# Side-chain changes at a nanobody interface with 7,8-dihydroneopterin aldolase

The nanobody covered a patch of 7,8-dihydroneopterin aldolase formed by two helices and their adjoining loops. One loop displayed a valine and a phenylalanine, one helix carried a row of acidic side chains, and the other helix ended in a stretch containing histidine, tyrosine and arginine.

Target sequence: MNDKIFLEGMRFYGYHGVLEAENEIGQIFLVDIYLTLDLKDAGESDSVFETVNYADVYEDVKEIMEGTPVNLLEHLAEHIAKRINSHYNRVMETRVRITKENPPIPGHYKGVGIEITRVNQS

Starting nanobody: QVQLVESGGGLVQAGGSLRLSCAASGRGVSRYNMGWFRQAPGKERESVAAILSNGRHTHYADSVKGRFTISRDNSKNTVYLQMNSLKPEDTAVYYCAAARDNGVHKPEYVHYWGQGTQVTVSS

The predicted pose of the binder on its target:
Amino acid sequence: MNDKIFLEGMRFYGYHGVLEAENEIGQIFLVDIYLTLDLKDAGESDSVFETVNYADVYEDVKEIMEGTPVNLLEHLAEHIAKRINSHYNRVMETRVRITKENPPIPGHYKGVGIEITRVNQS
Amino acid sequence: QVQLVESGGGLVQAGGSLRLSCAASGRGVSRYNMGWFRQAPGKERESVAAILSNGRHTHYADSVKGRFTISRDNSKNTVYLQMNSLKPEDTAVYYCAAARDNGVHKPEYVHYWGQGTQVTVSS
């Protein structure tokens, strides 16, 4: 199965990180989400009852990203993937990418981040 | 973390009406899709009606279309089932259901169930 629902380029202001500047000043975090699920029934029926509402997924991500600051992007991504897999049984796999575009880290790059994939074991 | 409490069940004569209520409490309950199921003795639990969190999309079992109306009041975190033109075959325990998935009319997607309220329709 390769059908996906995706939310790309979600932007949240947060205070996550291990550096004092990150916790005090904050920064924009970019989140990309890809959900693997079967979309055939929704596509054939035009029924909202046969799919996952990406507005609901957005609110799930927002709650975590705008919640209590954490140290690691890995922790944020893990929490997001677990929340989505728990809420939406029809989702087979959740892929989460989180990027800091302007971290207070010396260097020349577009950004730094992590990406994880978690199979729904429900 | 979500609790559902049904009320409004009882005994009613055929052709009569009842209104069931389901009070929801807990974190984020306004973002849950809600539904009603029923189960008669010796039968499988079946979907009756469903309503999405925005209150705009509803689904009904064929056996109740035109007689039952599902609605929700997010200010009270309450879902209602107005049951009109009741028939003896509507006799069952009615359960409130909640899910984040839009497929709340399918029991495999339900996260939370109420304890149920008995509806008995006499001929």
């Amino acid at each position: 199965m390769n059908d996906k629902i995706f939310l790309e380029g979600m932007r949240f202001y947060g205070y996550h990180g291990v550096l004092e500047a990150e916790n005090e000043i904050g920064q924009i975090f970019l989140v990309d989400i890809y959900l693997t699920l079967d979309l055939k029934d929704a596509g054939e029926s035009d029924s909202v009852f046969e799919t996952v509402n990406y507005a609901d997924v957005y609110e799930d991500v927002k709650e975590i990203m705008e919640g209590t600051p954490v140290n690691l992007l890995e922790h944020l991504a893990e929490h997001i993937a677990k929340r989505i897999n728990s809420h939406y049984n029809r989702v087979m796999e959740t892929r989460v990418r989180i990027t800091k575009e302007n971290p207070p880290i010396p260097g020349h790059y577009k950004g730094v981040g992590i990406e994880i994939t978690r199979v729904n074991q429900s | 973390q979500v609790q559902l409490v049904e009320s409004g069940g009882g005994l009613v004569q055929a052709g009569g009406s009842l209104r069931l209520s389901c009070a929801a409490s807990g974190r984020g309950v306004s973002r849950y899709n809600m539904g009603w199921f029923r189960q008669a003795p010796g039968k499988e639990r079946e979907s009756v009606a469903a309503i999405l969190s925005n209150g705009r999309h509803t689904h009904y079992a064929d056996s109740v279309k035109g007689r039952f109306t599902i609605s929700r009041d997010n200010s009270k975190n309450t879902v209602y089932l107005q049951m009109n033109s009741l028939k003896p075959e509507d006799t069952a325990v009615y359960y409130c259901a909640a899910a984040r998935d839009n497929g709340v009319h399918k029991p495999e997607y339900v996260h939370y169930w109420g304890q149920g309220t008995q509806v008995t329709v006499s001929s």

All structures were modeled, and the changes in binding are computed estimates that no experiment has checked. Residues are numbered sequentially along each chain, without an antibody numbering scheme. Every mutation was in the nanobody, and each mutant was built on and compared with the best design so far.

## L52M/T58L

The L52M/T58L mutant was predicted to bind worse than the starting design. In CDR2, L52 had rested against target V48 and F49, whereas methionine kept only F49. Position 58 grazed F49 as either threonine or leucine. Reduced coverage of this hydrophobic pair may have outweighed a new contact between nanobody N102 and target T51.

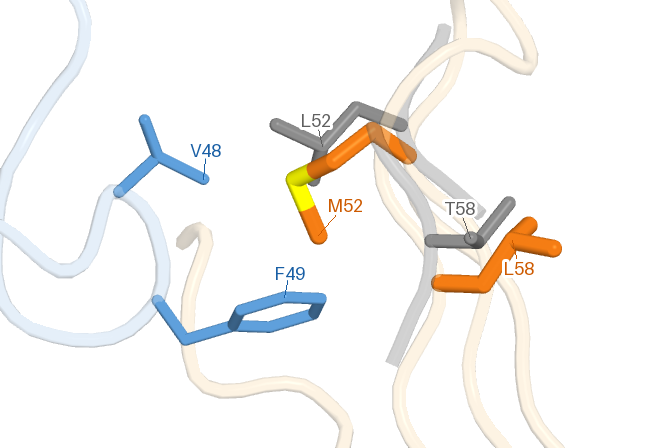
L52M/T58L near target V48 and F49, with old side chains gray, new ones orange and target residues blue. The close-ups each come from a single predicted structure, whose polar contacts are dashed; the text follows the consensus of the predictions, so the two can differ.

## S53H/H105N

With S53H/H105N, predicted binding was better. CDR2 residue S53 had hardly reached target D56, but the longer histidine lay against it and formed a hydrogen bond. In CDR3, H105 had packed against target F49, which asparagine only brushed. The added polar contact seemed the likelier source of the gain, though neither mutation was tested alone. Both were carried forward.

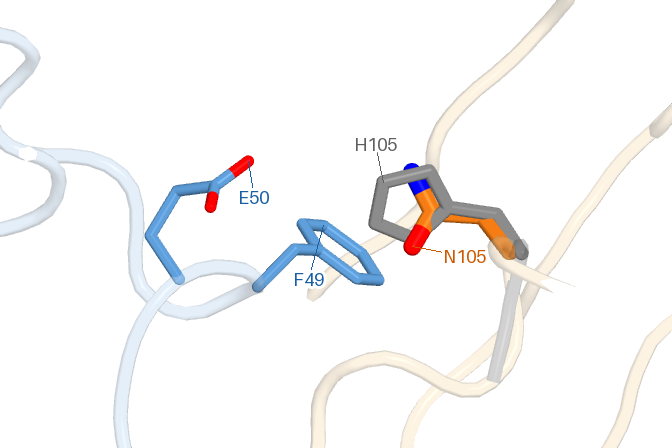
H105N beside target F49 and E50.

## N102Y/H111N

N102Y/H111N was predicted to bind far worse. CDR3 residue N102 had hydrogen-bonded to the backbone of target V48 and leaned on F49. Tyrosine gave up both interactions, instead packing against V48 and N53 and bonding to N53. At 111, asparagine preserved histidine's contacts with target S86 and H87. Suspicion therefore fell on the bulky ring at 102, and the pair was dropped.

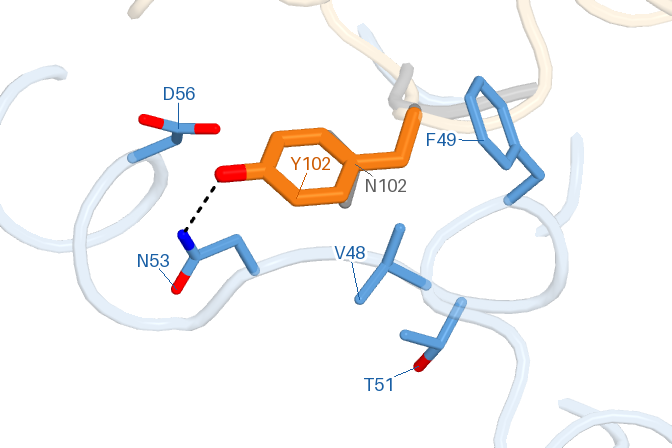
N102Y with target V48, F49, T51, N53 and D56.

## R100Y/N102T

Predicted binding was much worse for R100Y/N102T. R100, in CDR3, had formed a salt bridge with target D60, hydrogen-bonded to the D56 backbone, and both bonded and packed with H87 and Y88. Uncharged tyrosine retained only the packing on H87. T102 still bonded to the target backbone, at V48 and T51, but left F49. Losing arginine's link between the two helices was probably costly.

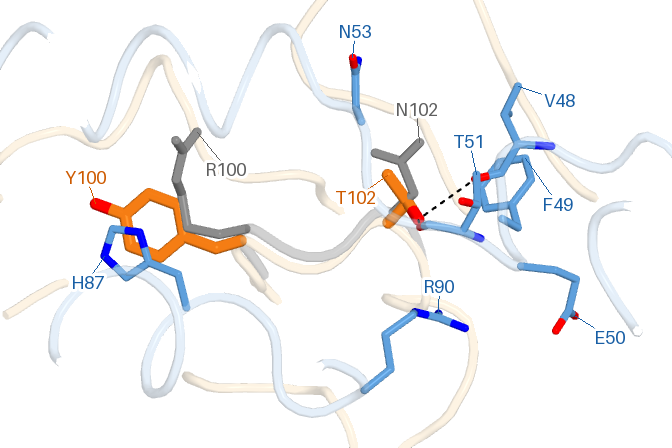
R100Y/N102T with target V48, F49, T51, H87 and nearby residues.

## R100T/D101S

The R100T/D101S mutant was likewise expected to bind far worse. Short, neutral T100 contacted only target H87. Its neighbor D101 had paired with target R90, and serine replaced that salt bridge with a backbone hydrogen bond to H87. Nanobody E108 also lost its bond to target N89, while K106 sat near the like-charged R90. The new hydrogen bonds apparently could not make up for the missing charge pairs.

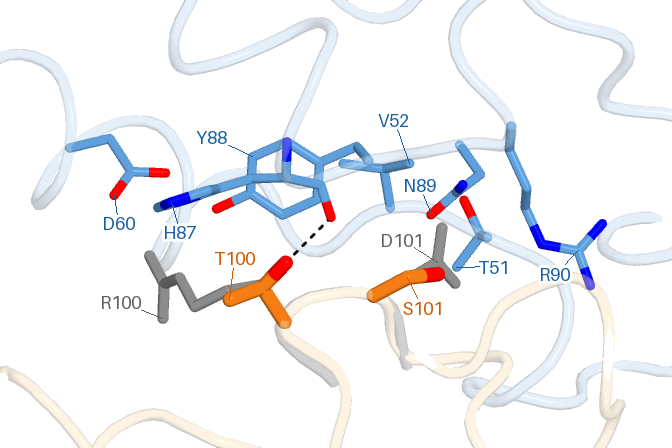
R100T/D101S with target D60, H87, Y88, N89 and R90.

## R31E/Y32S

Changing CDR1 with R31E/Y32S gave much worse predicted binding. R31 had lain along target E59 and formed a salt bridge with E63, while Y32 had just touched H87. Neither replacement held a stable contact. Glutamate was plausibly repelled by the acidic helix, although removing the tyrosine ring could also have contributed.

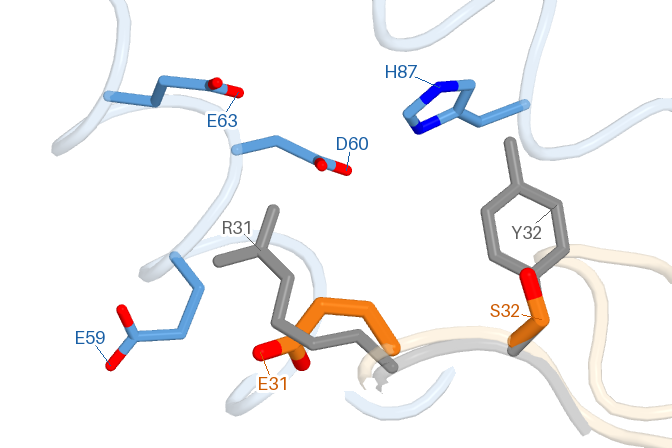
R31E/Y32S facing target E59, D60, E63 and H87.

## Y32R/N102L

For Y32R/N102L, the prediction was far worse binding. The complex could not be modeled with confidence, so the new contacts were unknown. A leucine side chain cannot make the hydrogen bond that N102 had made to the target V48 backbone, and arginine put a charge where Y32 had skimmed target H87. Either change might have been responsible.

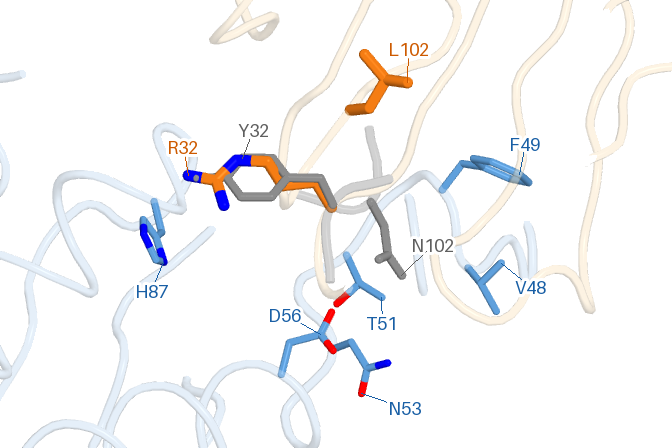
Y32R/N102L laid onto the earlier design's pose, near target V48, F49, D56 and H87.

## H57Y/V110I

H57Y/V110I left predicted binding about the same. In CDR2, tyrosine covered target V48 and F49 as histidine had, suggesting that either ring suited this site. CDR3 position 110 had no lasting target contact before or after. Neither mutation was kept.

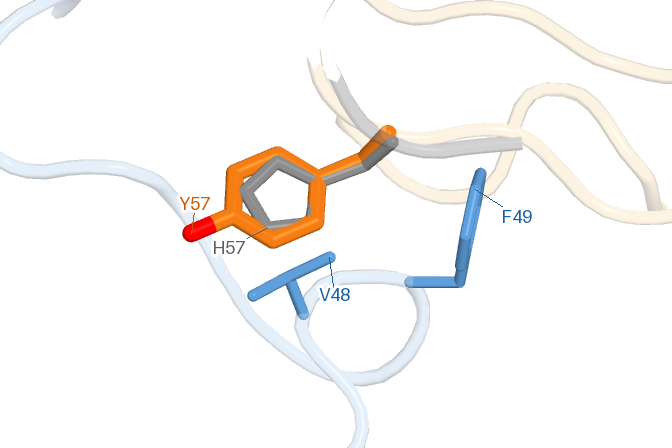
H57Y against target V48 and F49.

## H57Y/K106R

The H57Y/K106R mutant was also predicted to bind about as well as the best design so far. Y57 again sat against target V48 and F49, and arginine maintained the salt bridge from CDR3 position 106 to target E50. These swaps conserved both chemistry and contacts, and were not retained.

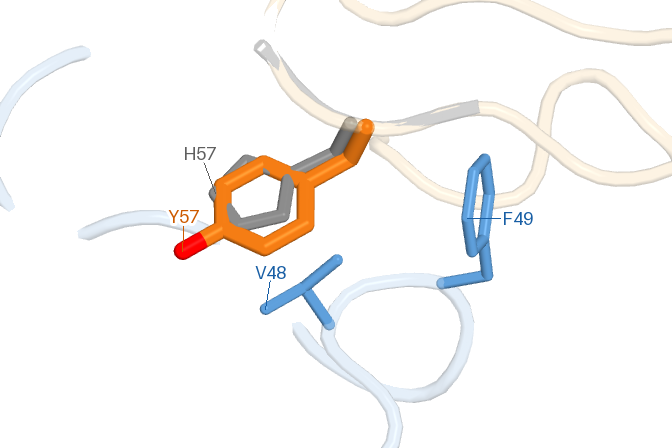
H57Y next to target V48 and F49.

## L52F/H59Y

Worse binding was predicted for L52F/H59Y. Phenylalanine at 52 still met target V48 and F49, and tyrosine at 59, also in CDR2, still met F49. Nanobody N102 even gained a contact with target T51. The contacts did not explain the decline, though larger rings may have fitted less comfortably around F49.

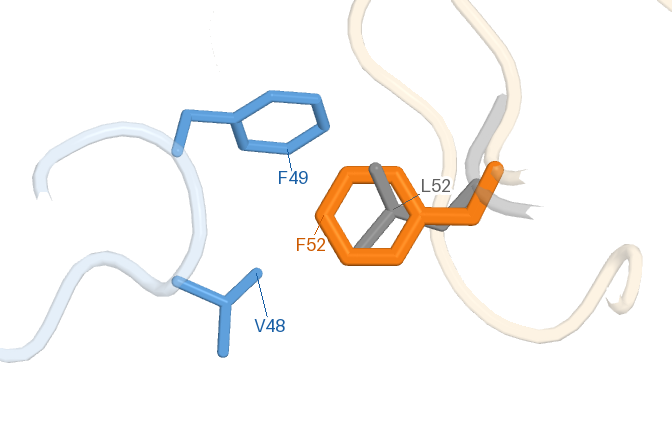
L52F beside target V48 and F49.

## R31K/D101H

R31K/D101H was expected to bind much worse. Although lysine kept the positive charge at 31, it held neither of arginine's contacts with target E59 and E63. H101 packed against target Y88 and R90 but lost the salt bridge, and nanobody K106 again lay close to R90. This suggested that extra packing was a poor substitute for paired charges.

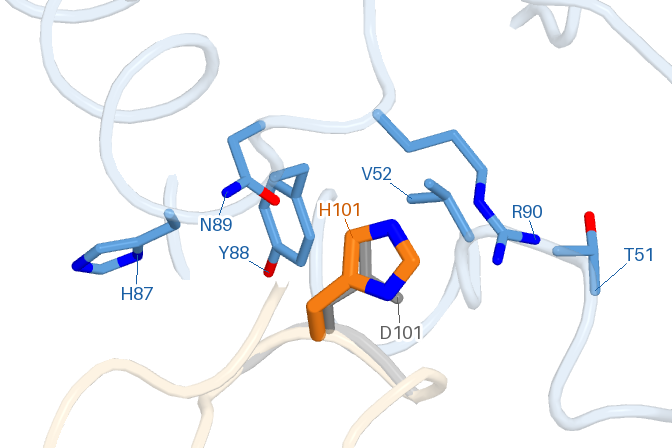
D101H among target H87, Y88, N89 and R90.

## D101Y/N105I

Far worse predicted binding followed D101Y/N105I. No reliable binding geometry emerged, leaving the new contacts undetermined. Tyrosine removed the negative charge that had paired with target R90 and added considerable bulk, while isoleucine replaced an asparagine that had only glanced off target F49. The change at 101 was the more plausible cause.

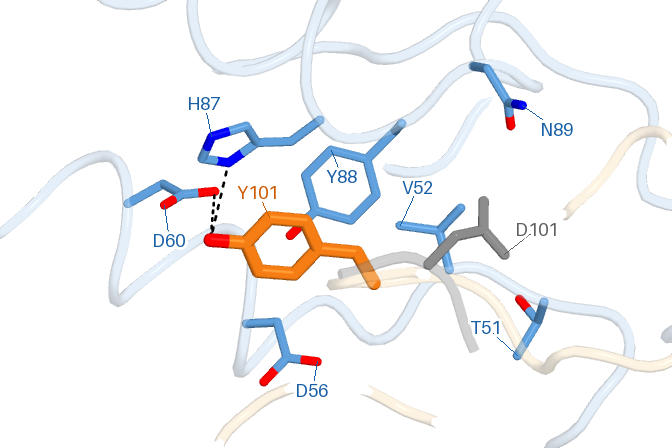
D101Y with target D56, H87, Y88 and neighboring residues.

## N54D/H111N

The N54D/H111N mutant was predicted to bind better. CDR2 position 54 made no persistent target contact as either residue. N111 kept histidine's hydrogen bond to the target H87 backbone but gave up the S86 bond and the packing on H87.

The gains appeared elsewhere in CDR3: D101 packed against target R90, and N102 and G103 formed backbone-to-backbone hydrogen bonds with target T51 and F49, respectively. The loop may have settled more closely, though the effect could not be assigned to either mutation. Both were carried forward. H111N had also been in the N102Y mutant, which strengthened the case against that tyrosine.

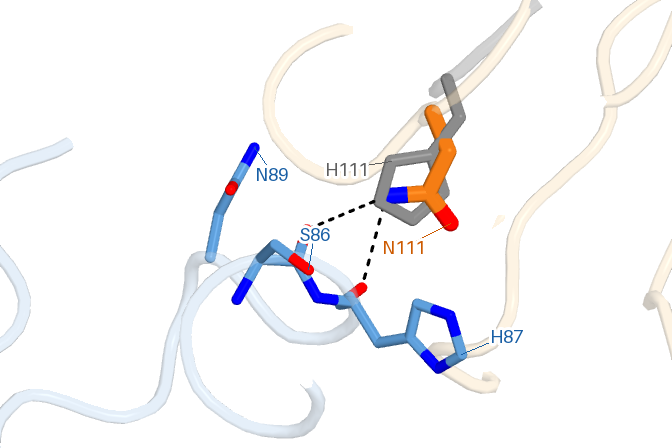
H111N near target S86, H87 and N89.

## L52Q/D101G

With L52Q/D101G, binding was predicted to be far worse. Q52 still touched target V48 and F49, but brought a polar amide to a hydrophobic surface. G101 lost the salt bridge and packing with R90 and only grazed target D56 and Y88. Despite some new contacts, nanobody R27 lost its salt bridge to target E63, H53 its packing on D56, and R100 its bond to the D56 backbone, hinting at a wider shift.

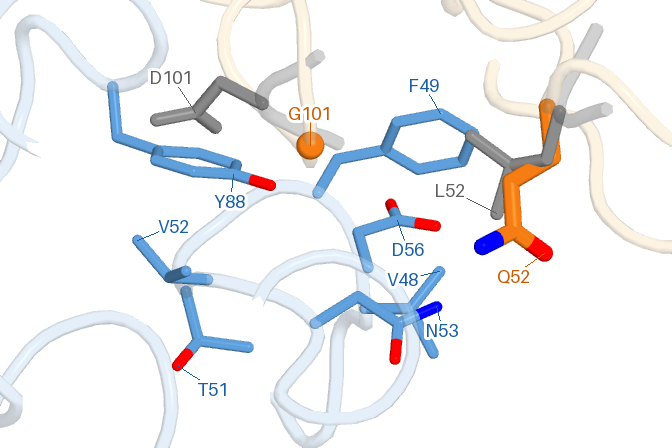
L52Q/D101G with target V48, F49, D56, Y88 and nearby residues.

## T58I/N102K

T58I/N102K gave much worse predicted binding. Isoleucine at 58 touched target F49 as lightly as threonine had. K102 stretched across target V48, F49, T51 and N53 but lost the hydrogen bonds to the V48 and T51 backbone, and nanobody H57 came off F49. A long, charged side chain apparently could not reproduce asparagine's compact fit.

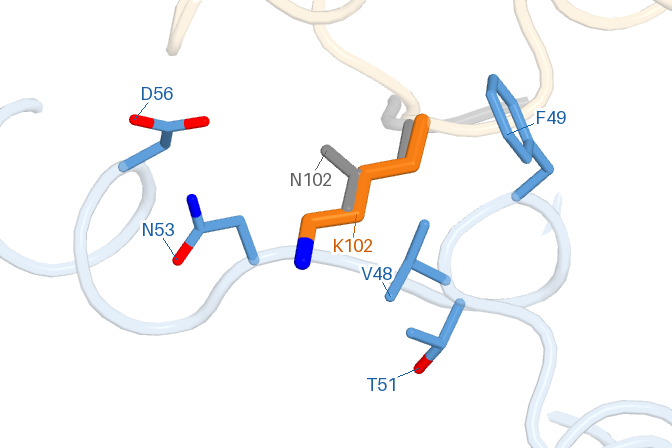
N102K with target V48, F49, T51, N53 and D56.

## G103W/Y109Q

The G103W/Y109Q mutant was predicted to bind far worse. W103 kept glycine's backbone bond to target F49, bonded to E50, and packed against E50 and R90. Q109 traded tyrosine's packing on target N89 for hydrogen bonds to the N89 and R90 backbone. However, nanobody N102 lost its V48 packing and T51 bond, and K106 lost its salt bridge to E50. Tryptophan may have crowded these CDR3 neighbors, though losing the ring at 109 could also have mattered.

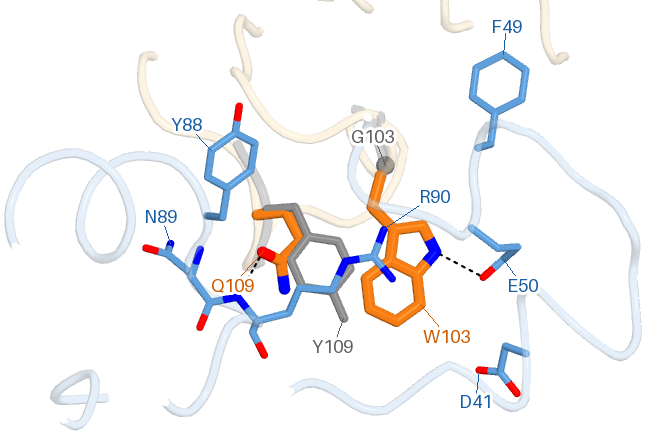
G103W/Y109Q with target F49, E50, N89, R90 and surrounding residues.

## The final design

The best design overall combined S53H/N54D/H105N/H111N. It was predicted to bind far better than the starting nanobody, and its interface was modeled with confidence.

Final nanobody: QVQLVESGGGLVQAGGSLRLSCAASGRGVSRYNMGWFRQAPGKERESVAAILHDGRHTHYADSVKGRFTISRDNSKNTVYLQMNSLKPEDTAVYYCAAARDNGVNKPEYVNYWGQGTQVTVSS

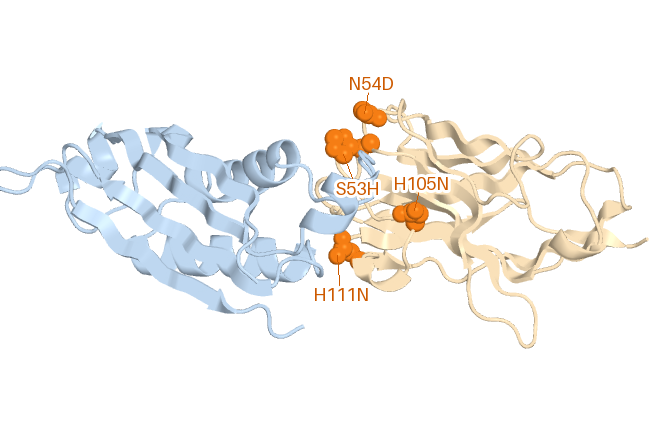
The whole final complex, with the target pale blue, the nanobody pale orange and side chains differing from the start as orange spheres.

## What the predictions favored on this target

Because mutations came in pairs, these preferences are inferences. The predictions favored complementary charges at the center: nanobody R100 reaching target D60 while lying against H87 and Y88, and D101 pairing with R90. On the acidic helix, they favored arginines at 27 and 31, which in the final design met E63 and E59, and a histidine at 53 bonding to D56. Either lysine or arginine at 106 suited target E50.

Around target V48 and F49, the preferred arrangement was leucine at 52, histidine or tyrosine at 57, and histidine at 59. Compact N102 and G103 hydrogen-bonded to that loop's backbone. At the other edge, Y109 covered target N89 and R90, and asparagine at 111 sufficed to bond to the H87 backbone.

The predictions argued against removing the charge at 100 or 101, replacing R31, L52 or N102, and adding bulk at 103. New contacts did not rescue mutants that gave up the central salt bridges or the close fit of CDR3 against the target backbone.